# Designing an antibody against a Knr4/Smi1-like protein

The binder covers a mostly helical surface of a bacterial Knr4/Smi1-like domain-containing protein. Hydrophobic side chains lie among charged ones here, and a loop between helices exposes both backbone and side chains.

Target sequence: MKLILEESEQKLTIKEIIEFEKLFNCLLPDSFKDFYLLNNGGFLPEENYNRFILGGFNSIKYGKLPIERIYKDLIEDFNNLNQMIPFAYDYGGNCFLLSLKKENSNSIFLWLIDEKELVFVCQSFDLFISYLEDDIK

Starting antibody Fv: VH: EVQLVQSGAEVKKPGASVKVSCKASGYTSTNYFIHWVRQAPGQGLEWIGYIYLRFGETTYARKFQGRVTMTADTSTSTVYMELSSLRSEDTAVYYCARPLEDTIDYLAYWGQGTLVTVSS VL: DVQVTQSPSSLSASVGDRVTITCRSSQSLVNLANENLLSWYLHKPGKAPQLLIYEASTRASGVPDRFSGSGSGTDFTLTISSLQPEDFATYYCQQALDDELTFGQGTKVEIK

The predicted pose of the binder on its target:
Amino acid sequence: MKLILEESEQKLTIKEIIEFEKLFNCLLPDSFKDFYLLNNGGFLPEENYNRFILGGFNSIKYGKLPIERIYKDLIEDFNNLNQMIPFAYDYGGNCFLLSLKKENSNSIFLWLIDEKELVFVCQSFDLFISYLEDDIK
Amino acid sequence: EVQLVQSGAEVKKPGASVKVSCKASGYTSTNYFIHWVRQAPGQGLEWIGYIYLRFGETTYARKFQGRVTMTADTSTSTVYMELSSLRSEDTAVYYCARPLEDTIDYLAYWGQGTLVTVSS
Amino acid sequence: DVQVTQSPSSLSASVGDRVTITCRSSQSLVNLANENLLSWYLHKPGKAPQLLIYEASTRASGVPDRFSGSGSGTDFTLTISSLQPEDFATYYCQQALDDELTFGQGTKVEIK
Repeated sequence: MKLILEESEQKLTIKEIIEFEKLFNCLLPDSFKDFYLLNNGGFLPEENYNRFILGGFNSIKYGKLPIERIYKDLIEDFNNLNQMIPFAYDYGGNCFLLSLKKENSNSIFLWLIDEKELVFVCQSFDLFISYLEDDIK
Repeated sequence: EVQLVQSGAEVKKPGASVKVSCKASGYTSTNYFIHWVRQAPGQGLEWIGYIYLRFGETTYARKFQGRVTMTADTSTSTVYMELSSLRSEDTAVYYCARPLEDTIDYLAYWGQGTLVTVSS
Repeated sequence: DVQVTQSPSSLSASVGDRVTITCRSSQSLVNLANENLLSWYLHKPGKAPQLLIYEASTRASGVPDRFSGSGSGTDFTLTISSLQPEDFATYYCQQALDDELTFGQGTKVEIK
């Protein structure tokens, strides 16, 4: 089933997605852009259990704490997270990251905030979404 | 290999329009941008705009806003740049260019150029 | 509006010389990923432009080692460590921070 998110921010235009890509001068995966054109962030209600213990998705551009701000804050403290997009979070406050790095481009990682450890999650955003949708059904 | 092949030279009168084509080959997707850049005689490189093929979304330099239209035919991998209300100062070589893979603005692949001459 | 200015506008040099060209931006070209969004191009009459350097310092594929880029923020340099006869050309920097891309005015390198 499709994900239903609550409290999504203002819908993005195609120009705004391109603006976001230009901040990194990097083409994002089609699945990521399609998801954010449909859902600009939002939280997954607690009753929707999932294997990632996912709390929600961070917004682009709009809202009090968009990806752009979260990214800047993260790399100020943790330089190894440069070129990794913090698109989601779990209930423990850990960050799900989309890698823009050449060696693992488009792979999904989890930054464990307390352990200060980067853990591989899966190979693509599309796969990440499919796991969530499987769990909610 | 990535190749961009442009249409041939054009001679136009002031007030006319010109439509230059750029056919791309060697690509495996439509998730990319095509930029247009020109050089008038004795001048430097001047960026005109780009089109994002996947969405057909365009951005034009303010100087050309209202006179330029870019379109794409993804079935033939061809992009078009149309410049209207031509003036003598539009005489230039027009290039299409594609960015380095997975980037937006580093223009790695260039067409051969199309000379457009605007004269009475 | 981001503007870039090159210096010098032209220069003459001999084969084997070290050549430097500068590019100054009206504002920092650092993006969110800490990349400097500046590229360098070579352009010869009758030929298409050629990308030499991107991200301020990364050589494009097939570009000889004698070409190097350096700098960050607002001040950038293209260096040719040992000028060759085929390096006679006009060189352009380009910023990619803004929606509207801009090129420097060009630096013509002439071989004595």

Binder residues are marked HC (heavy chain) or LC (light chain), and unmarked residues belong to the target. Numbering is sequential along each chain. Every structure here, like every gain, loss or tie in binding, is a computational estimate rather than a measurement. Each variant is built on the best design so far, the current lead.

## The lysines and their neighbours

The first swap is LC leucine 101 to glutamate, in CDR-L3, where the leucine only grazes Lys22. In this variant, binding is predicted to be stronger than in the starting design. The glutamate forms a salt bridge with Lys22, and this charge pairing probably explains the gain. The variant becomes the current lead.

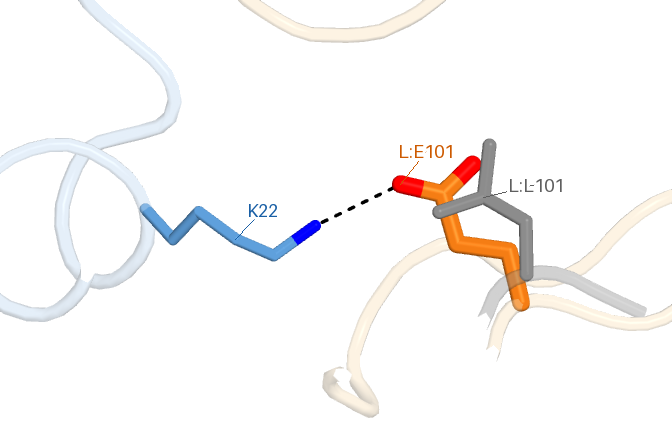
LC leucine 101 to glutamate beside Lys22, with the old side chain gray, the new one orange and target residues blue. These views use one predicted model apiece and draw its polar contacts as dashes; only those that persist from model to model count as bonds in the text.

Next come HC tyrosine 52 to tryptophan, HC arginine 54 to tyrosine, HC glutamate 57 to methionine and LC asparagine 31 to tyrosine. The old HC residues touch Ile14, Ile18 and Leu27 and pair with Asp30 and Asp34, while LC Asn31 hydrogen-bonds to the Leu23 backbone. The complex is predicted to be far looser than with the current lead. No reliable pose emerges, so lost salt bridges and added bulk are only possible causes.

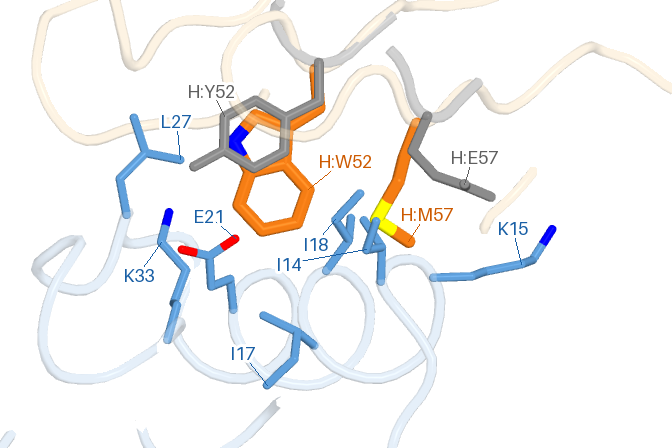
HC tyrosine 52 to tryptophan and HC glutamate 57 to methionine, laid onto the earlier pose near Ile14, Ile18 and Leu27.

Another variant combines HC isoleucine 104 to phenylalanine, HC aspartate 105 to asparagine and LC leucine 37 to alanine. The isoleucine rests against Glu21, Lys22 and Leu27, the aspartate pairs with Lys22, and the leucine touches Asn25. Predicted binding worsens. The phenylalanine misses Leu27, that salt bridge disappears, and the alanine makes no lasting contact. Any of these losses could contribute.

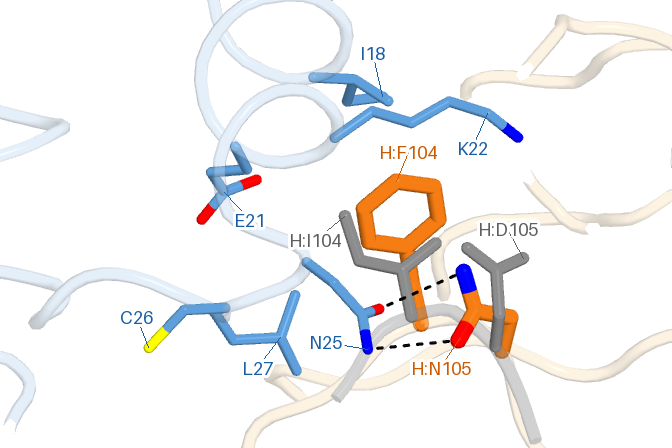
HC isoleucine 104 to phenylalanine and HC aspartate 105 to asparagine near Lys22, Asn25 and Leu27.

## CDR-H2 over Ile14 and Leu37

HC phenylalanine 55 to tyrosine adds a hydroxyl to a ring lying against Ile14 and Leu37. By computation, this is probably a neutral change. The tyrosine keeps only Ile14, suggesting that the Leu37 contact is dispensable. The current lead stays.

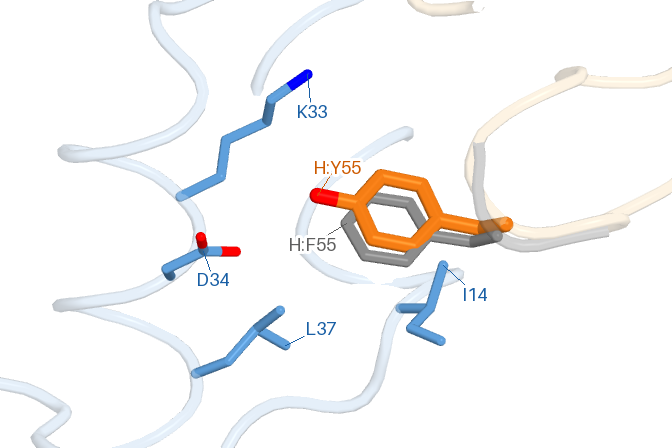
HC phenylalanine 55 to tyrosine near Ile14 and Leu37.

HC phenylalanine 55 to methionine comes with HC glutamate 57 to glutamine and LC glutamate 101 to glutamine. The old HC pair covers Ile14, Lys15, Ile18 and Leu37, and LC Glu101 pairs with Lys22. Carrying these swaps, the modelled complex appears far less stable than the current lead. The binder adopts a different pose without that salt bridge, which may have helped to orient it.

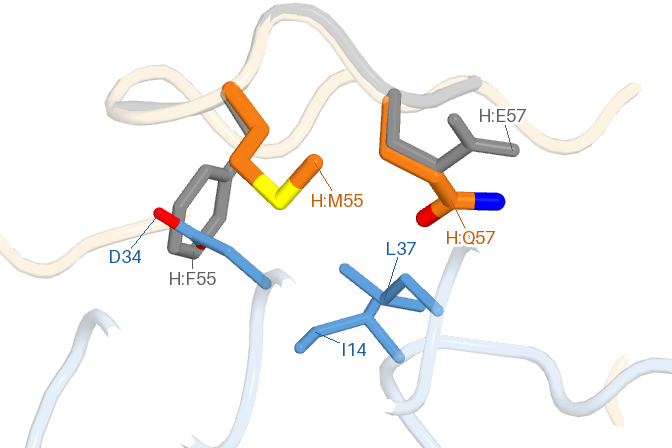
HC glutamate 57 to glutamine and HC phenylalanine 55 to methionine near Ile14, Asp34 and Leu37, with the old binder laid onto the new pose.

## CDR-L1 and CDR-H3 around Asn25

HC phenylalanine 55 to tyrosine returns alongside HC isoleucine 104 to leucine, LC leucine 32 to isoleucine and LC glutamate 35 to glutamine. The old HC residues touch Ile14 and Leu27 respectively, among others. LC Leu32 sits among Leu23, Phe24 and Tyr71, and LC Glu35 skims Asn25. This variant is modelled as an improved binder and becomes the current lead. HC Leu104 adds close contact with Asn25 and Cys26, while LC Ile32 loses backbone hydrogen bonds. A closer fit to the target loop may help, but no swap can be credited alone.

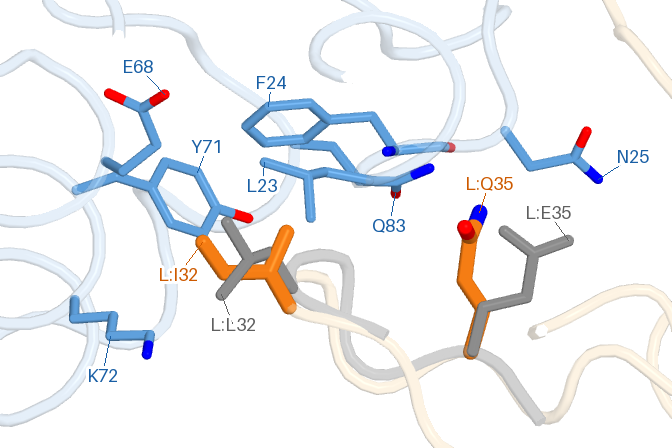
LC leucine 32 to isoleucine and LC glutamate 35 to glutamine near Leu23, Phe24 and Tyr71.

Now HC tyrosine 106 to glycine joins LC isoleucine 32 to leucine and LC glutamine 35 to asparagine. The tyrosine hydrogen-bonds to Asn25, the isoleucine lies against Leu23 and Tyr71, and the glutamine scarcely reaches the target. In this variant, predicted binding is stronger, and all three swaps are carried forward. LC Leu32 and LC Ala33 bond backbone to backbone with Leu23, and LC Asn35 settles against Asn25. The glycine makes no lasting contact, and HC Asp105 trades its Lys22 salt bridge for another hydrogen bond to Asn25. Smaller side chains may let the loops seat more closely.

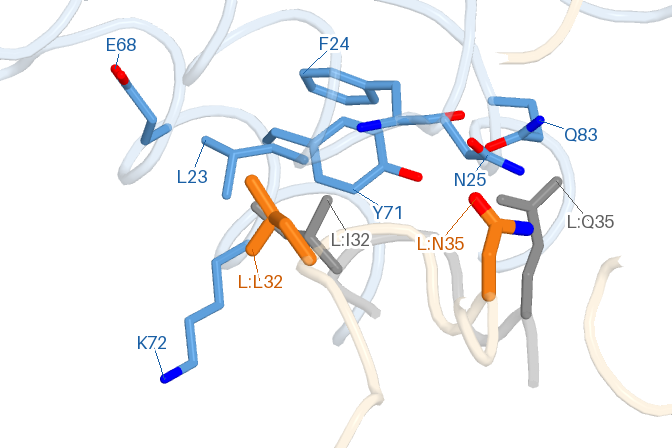
LC isoleucine 32 to leucine and LC glutamine 35 to asparagine near Leu23, Asn25 and Tyr71.

The next swaps are HC leucine 104 to serine, LC asparagine 35 to glutamine and LC leucine 37 to aspartate. HC Leu104 covers Glu21, Lys22 and Leu27, and both LC residues press on Asn25. The resulting complex is expected to be far looser. Serine hydrogen-bonds to Asn25, but packing fades at all three positions, and LC Asn31 loses its bonds to the target backbone. A polar contact seems a poor replacement for that fit.

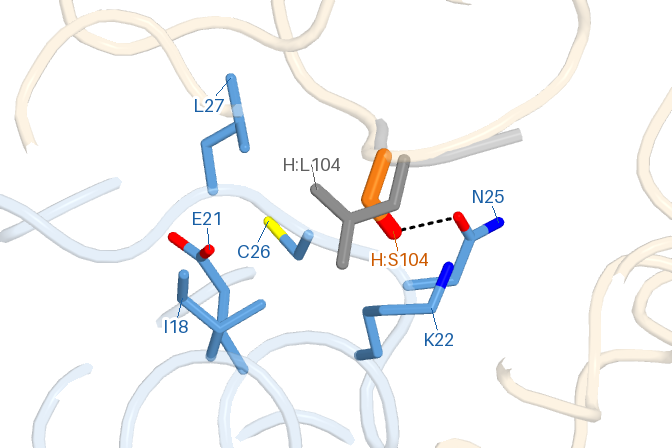
HC leucine 104 to serine near Glu21, Lys22, Asn25 and Leu27.

## The charged surface facing CDR-H2 and CDR-L3

Consider HC tyrosine 55 to histidine, HC aspartate 102 to glutamine and LC aspartate 99 to arginine. The tyrosine contacts Ile14, Leu37 and Asp34, HC Asp102 brushes the target loop, and LC Asp99 sits near the like-charged Glu19. Predicted binding holds, and the current lead stays. The arginine pairs with Glu19 and the glutamine's backbone bonds to Leu27, but the histidine keeps only Ile14. These changes may cancel, or each may matter little.

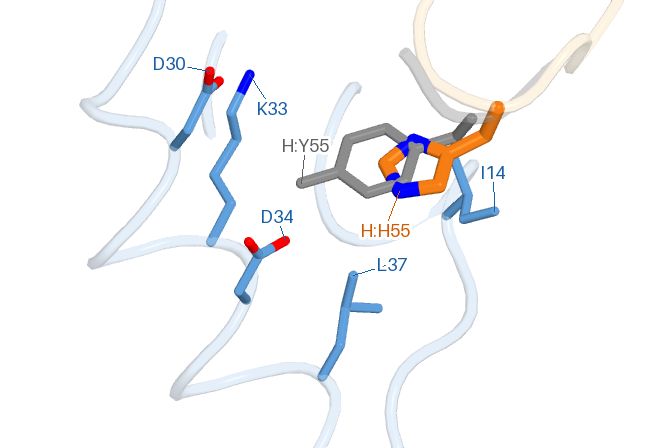
HC tyrosine 55 to histidine near Ile14, Asp34 and Leu37.

HC arginine 54 to glutamate and HC tyrosine 55 to valine accompany LC aspartate 98 to glutamate and LC glutamate 101 to aspartate. The arginine pairs with Asp30 and Asp34, the tyrosine covers Ile14 and Leu37, and both LC residues engage Lys22. The prediction is that this is probably a worse binder. The Lys22 contacts survive, but the valine touches only Ile14, and HC Glu54 faces Asp30. Turning attraction into repulsion is a plausible cause.

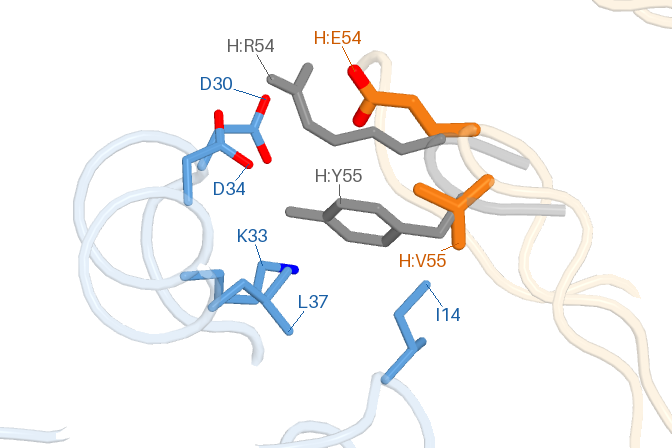
HC tyrosine 55 to valine and HC arginine 54 to glutamate near Ile14, Asp30 and Asp34.

HC glutamate 57 to tyrosine replaces a residue that touches Ile14 and forms a salt bridge with Lys15. With this swap, the computed complex appears about as stable as the current lead, which is retained. The ring lies against Ile14, Lys15 and Ile18, while LC Asp99 takes over the pairing with Lys15, perhaps compensating for lost polar contacts.

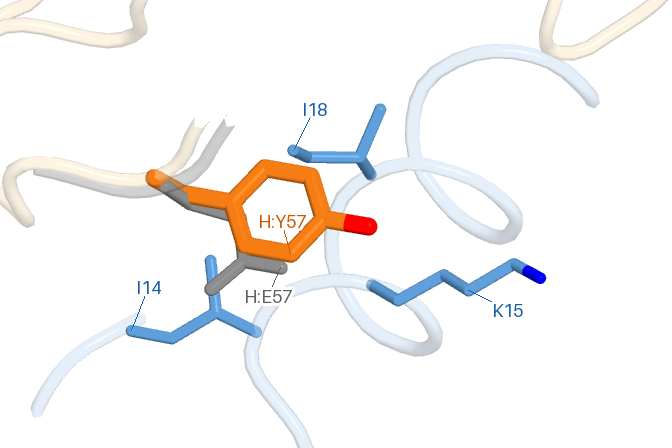
HC glutamate 57 to tyrosine near Ile14, Lys15 and Ile18.

HC tyrosine 55 to phenylalanine removes the hydroxyl from a residue that hydrogen-bonds to Asp34. The variant is modelled as roughly equivalent to the current lead and does not replace it. The ring still covers Ile14 and Leu37, so the hydrogen bond apparently adds little.

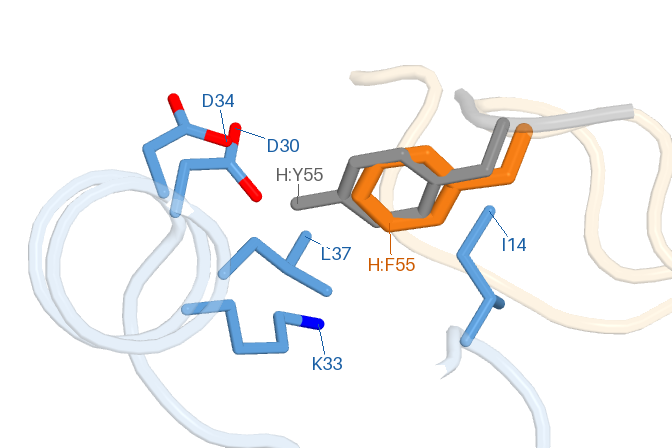
HC tyrosine 55 to phenylalanine near Ile14, Asp34 and Leu37.

Next are HC leucine 53 to proline, HC leucine 107 to phenylalanine, LC leucine 97 to tyrosine and LC aspartate 99 to glutamate. The leucines make little or no target contact, and the aspartate lies near Glu19. Binding is predicted to be about as strong as before, so the current lead stays. LC Glu99 pairs with Lys15, while HC Asn31 loses contacts. The other new residues remain largely off the target, which may explain the tolerance.

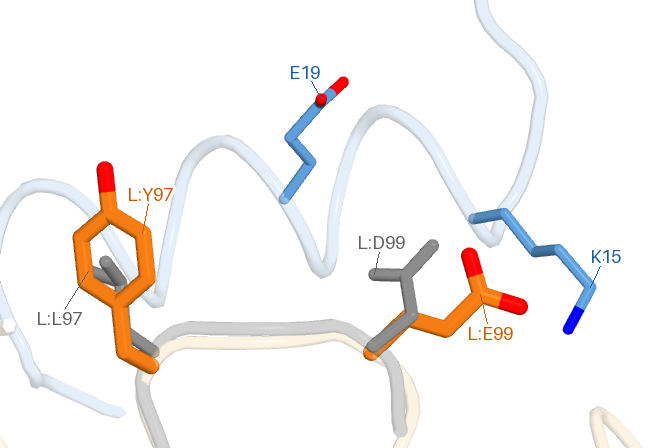
LC aspartate 99 to glutamate and LC leucine 97 to tyrosine, with Lys15 and Glu19.

## From Ile18 to Leu27

HC tyrosine 50 to tryptophan is combined with HC glutamate 57 to isoleucine and LC leucine 37 to arginine. The tyrosine grazes Ile18 and Lys22, the glutamate pairs with Lys15, and the leucine rests on Asn25. This complex is predicted to be far looser than with the current lead. Both new HC residues reach Ile18, and the arginine hydrogen-bonds to Asn25 and the Lys22 backbone, though the Lys15 salt bridge and some HC Asn31 contacts go. The contacts do not explain so large a drop.

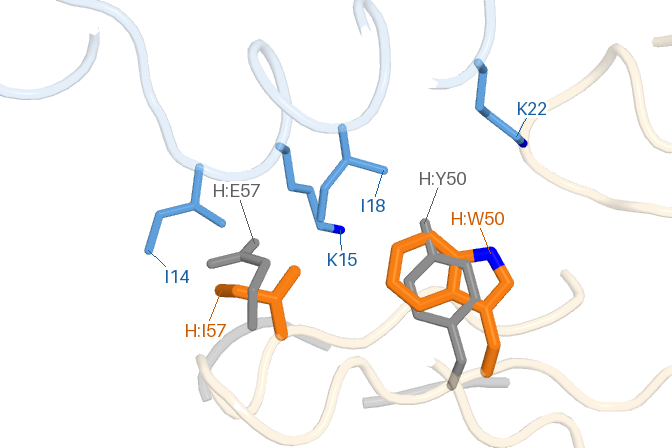
HC glutamate 57 to isoleucine and HC tyrosine 50 to tryptophan near Lys15, Ile18 and Lys22.

Another variant carries HC phenylalanine 33 to methionine, HC tyrosine 50 to glutamate, HC threonine 58 to arginine and LC leucine 37 to arginine. The phenylalanine covers Ile18 and Leu27, the tyrosine skims Lys22, the threonine's backbone bonds to Lys15, and the leucine touches Asn25. Computed binding worsens. HC Glu50 gains a salt bridge with Lys22, but the methionine hardly meets the target, and HC Arg54 loses Asp34. Lost aromatic packing may be part of the cost.

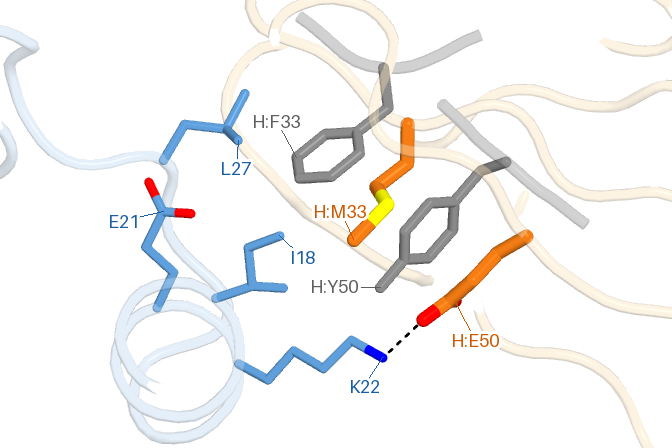
HC phenylalanine 33 to methionine and HC tyrosine 50 to glutamate near Ile18, Lys22 and Leu27.

HC phenylalanine 33 to methionine also appears with HC asparagine 31 to tryptophan, LC asparagine 31 to methionine and LC asparagine 35 to arginine. Beside the phenylalanine on Leu27, HC Asn31 hydrogen-bonds to Leu28, Asp30 and Lys33. LC Asn31 bonds to the backbone of Lys22 and Leu23, and LC Asn35 touches Asn25. By computation, this is probably a weaker binder. The arginine reaches Gln83, but neither new HC residue holds a contact, and LC Met31 keeps only its packing against Leu23. The missing hydrogen bonds and ring probably share the blame.

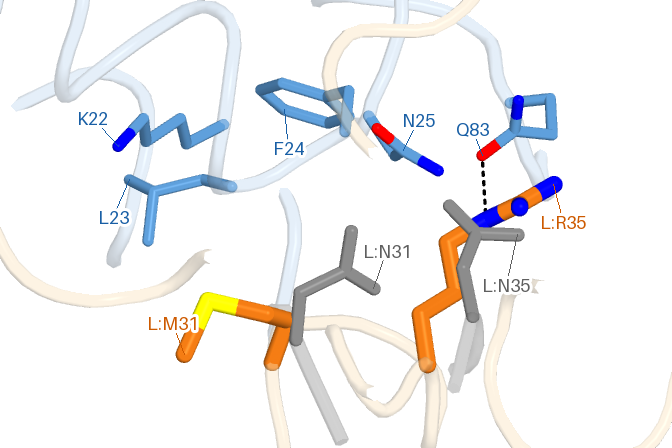
LC asparagine 31 to methionine and LC asparagine 35 to arginine near Leu23, Asn25 and Gln83.

## The whole interface

The best design overall is the seventh variant, predicted to bind far better than the start. It carries HC Tyr55, HC Leu104, HC Gly106, LC Asn35 and LC Glu101.

Final sequence: VH: EVQLVQSGAEVKKPGASVKVSCKASGYTSTNYFIHWVRQAPGQGLEWIGYIYLRYGETTYARKFQGRVTMTADTSTSTVYMELSSLRSEDTAVYYCARPLEDTLDGLAYWGQGTLVTVSS VL: DVQVTQSPSSLSASVGDRVTITCRSSQSLVNLANNNLLSWYLHKPGKAPQLLIYEASTRASGVPDRFSGSGSGTDFTLTISSLQPEDFATYYCQQALDDEETFGQGTKVEIK

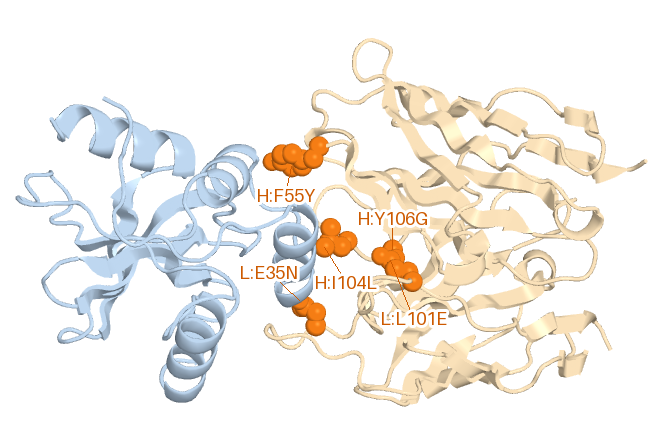
The final complex, with the target pale blue, the binder pale orange and side chains that differ from the start as orange spheres.

The predictions favor matched charges: an acid at LC 101 facing Lys22, the only gain traced to a single swap, and arginine at HC 54 facing Asp30 and Asp34. They also favor hydrophobic cover, with phenylalanine at HC 33 over Ile18 and Leu27, a branched aliphatic residue at HC 104, and leucine at LC 32 and LC 37. Compact asparagines suit HC 31, LC 31 and LC 35. HC 55 accepts either phenylalanine or tyrosine, HC 57 tolerates tyrosine, and LC 99 tolerates either charge.

The changes to avoid are less certain, because they come from combined swaps. The predictions disfavor an acid at HC 54, methionine at HC 33, serine or phenylalanine at HC 104, small or charged residues at LC 37, and bulky replacements for the asparagines that hydrogen-bond to the target backbone.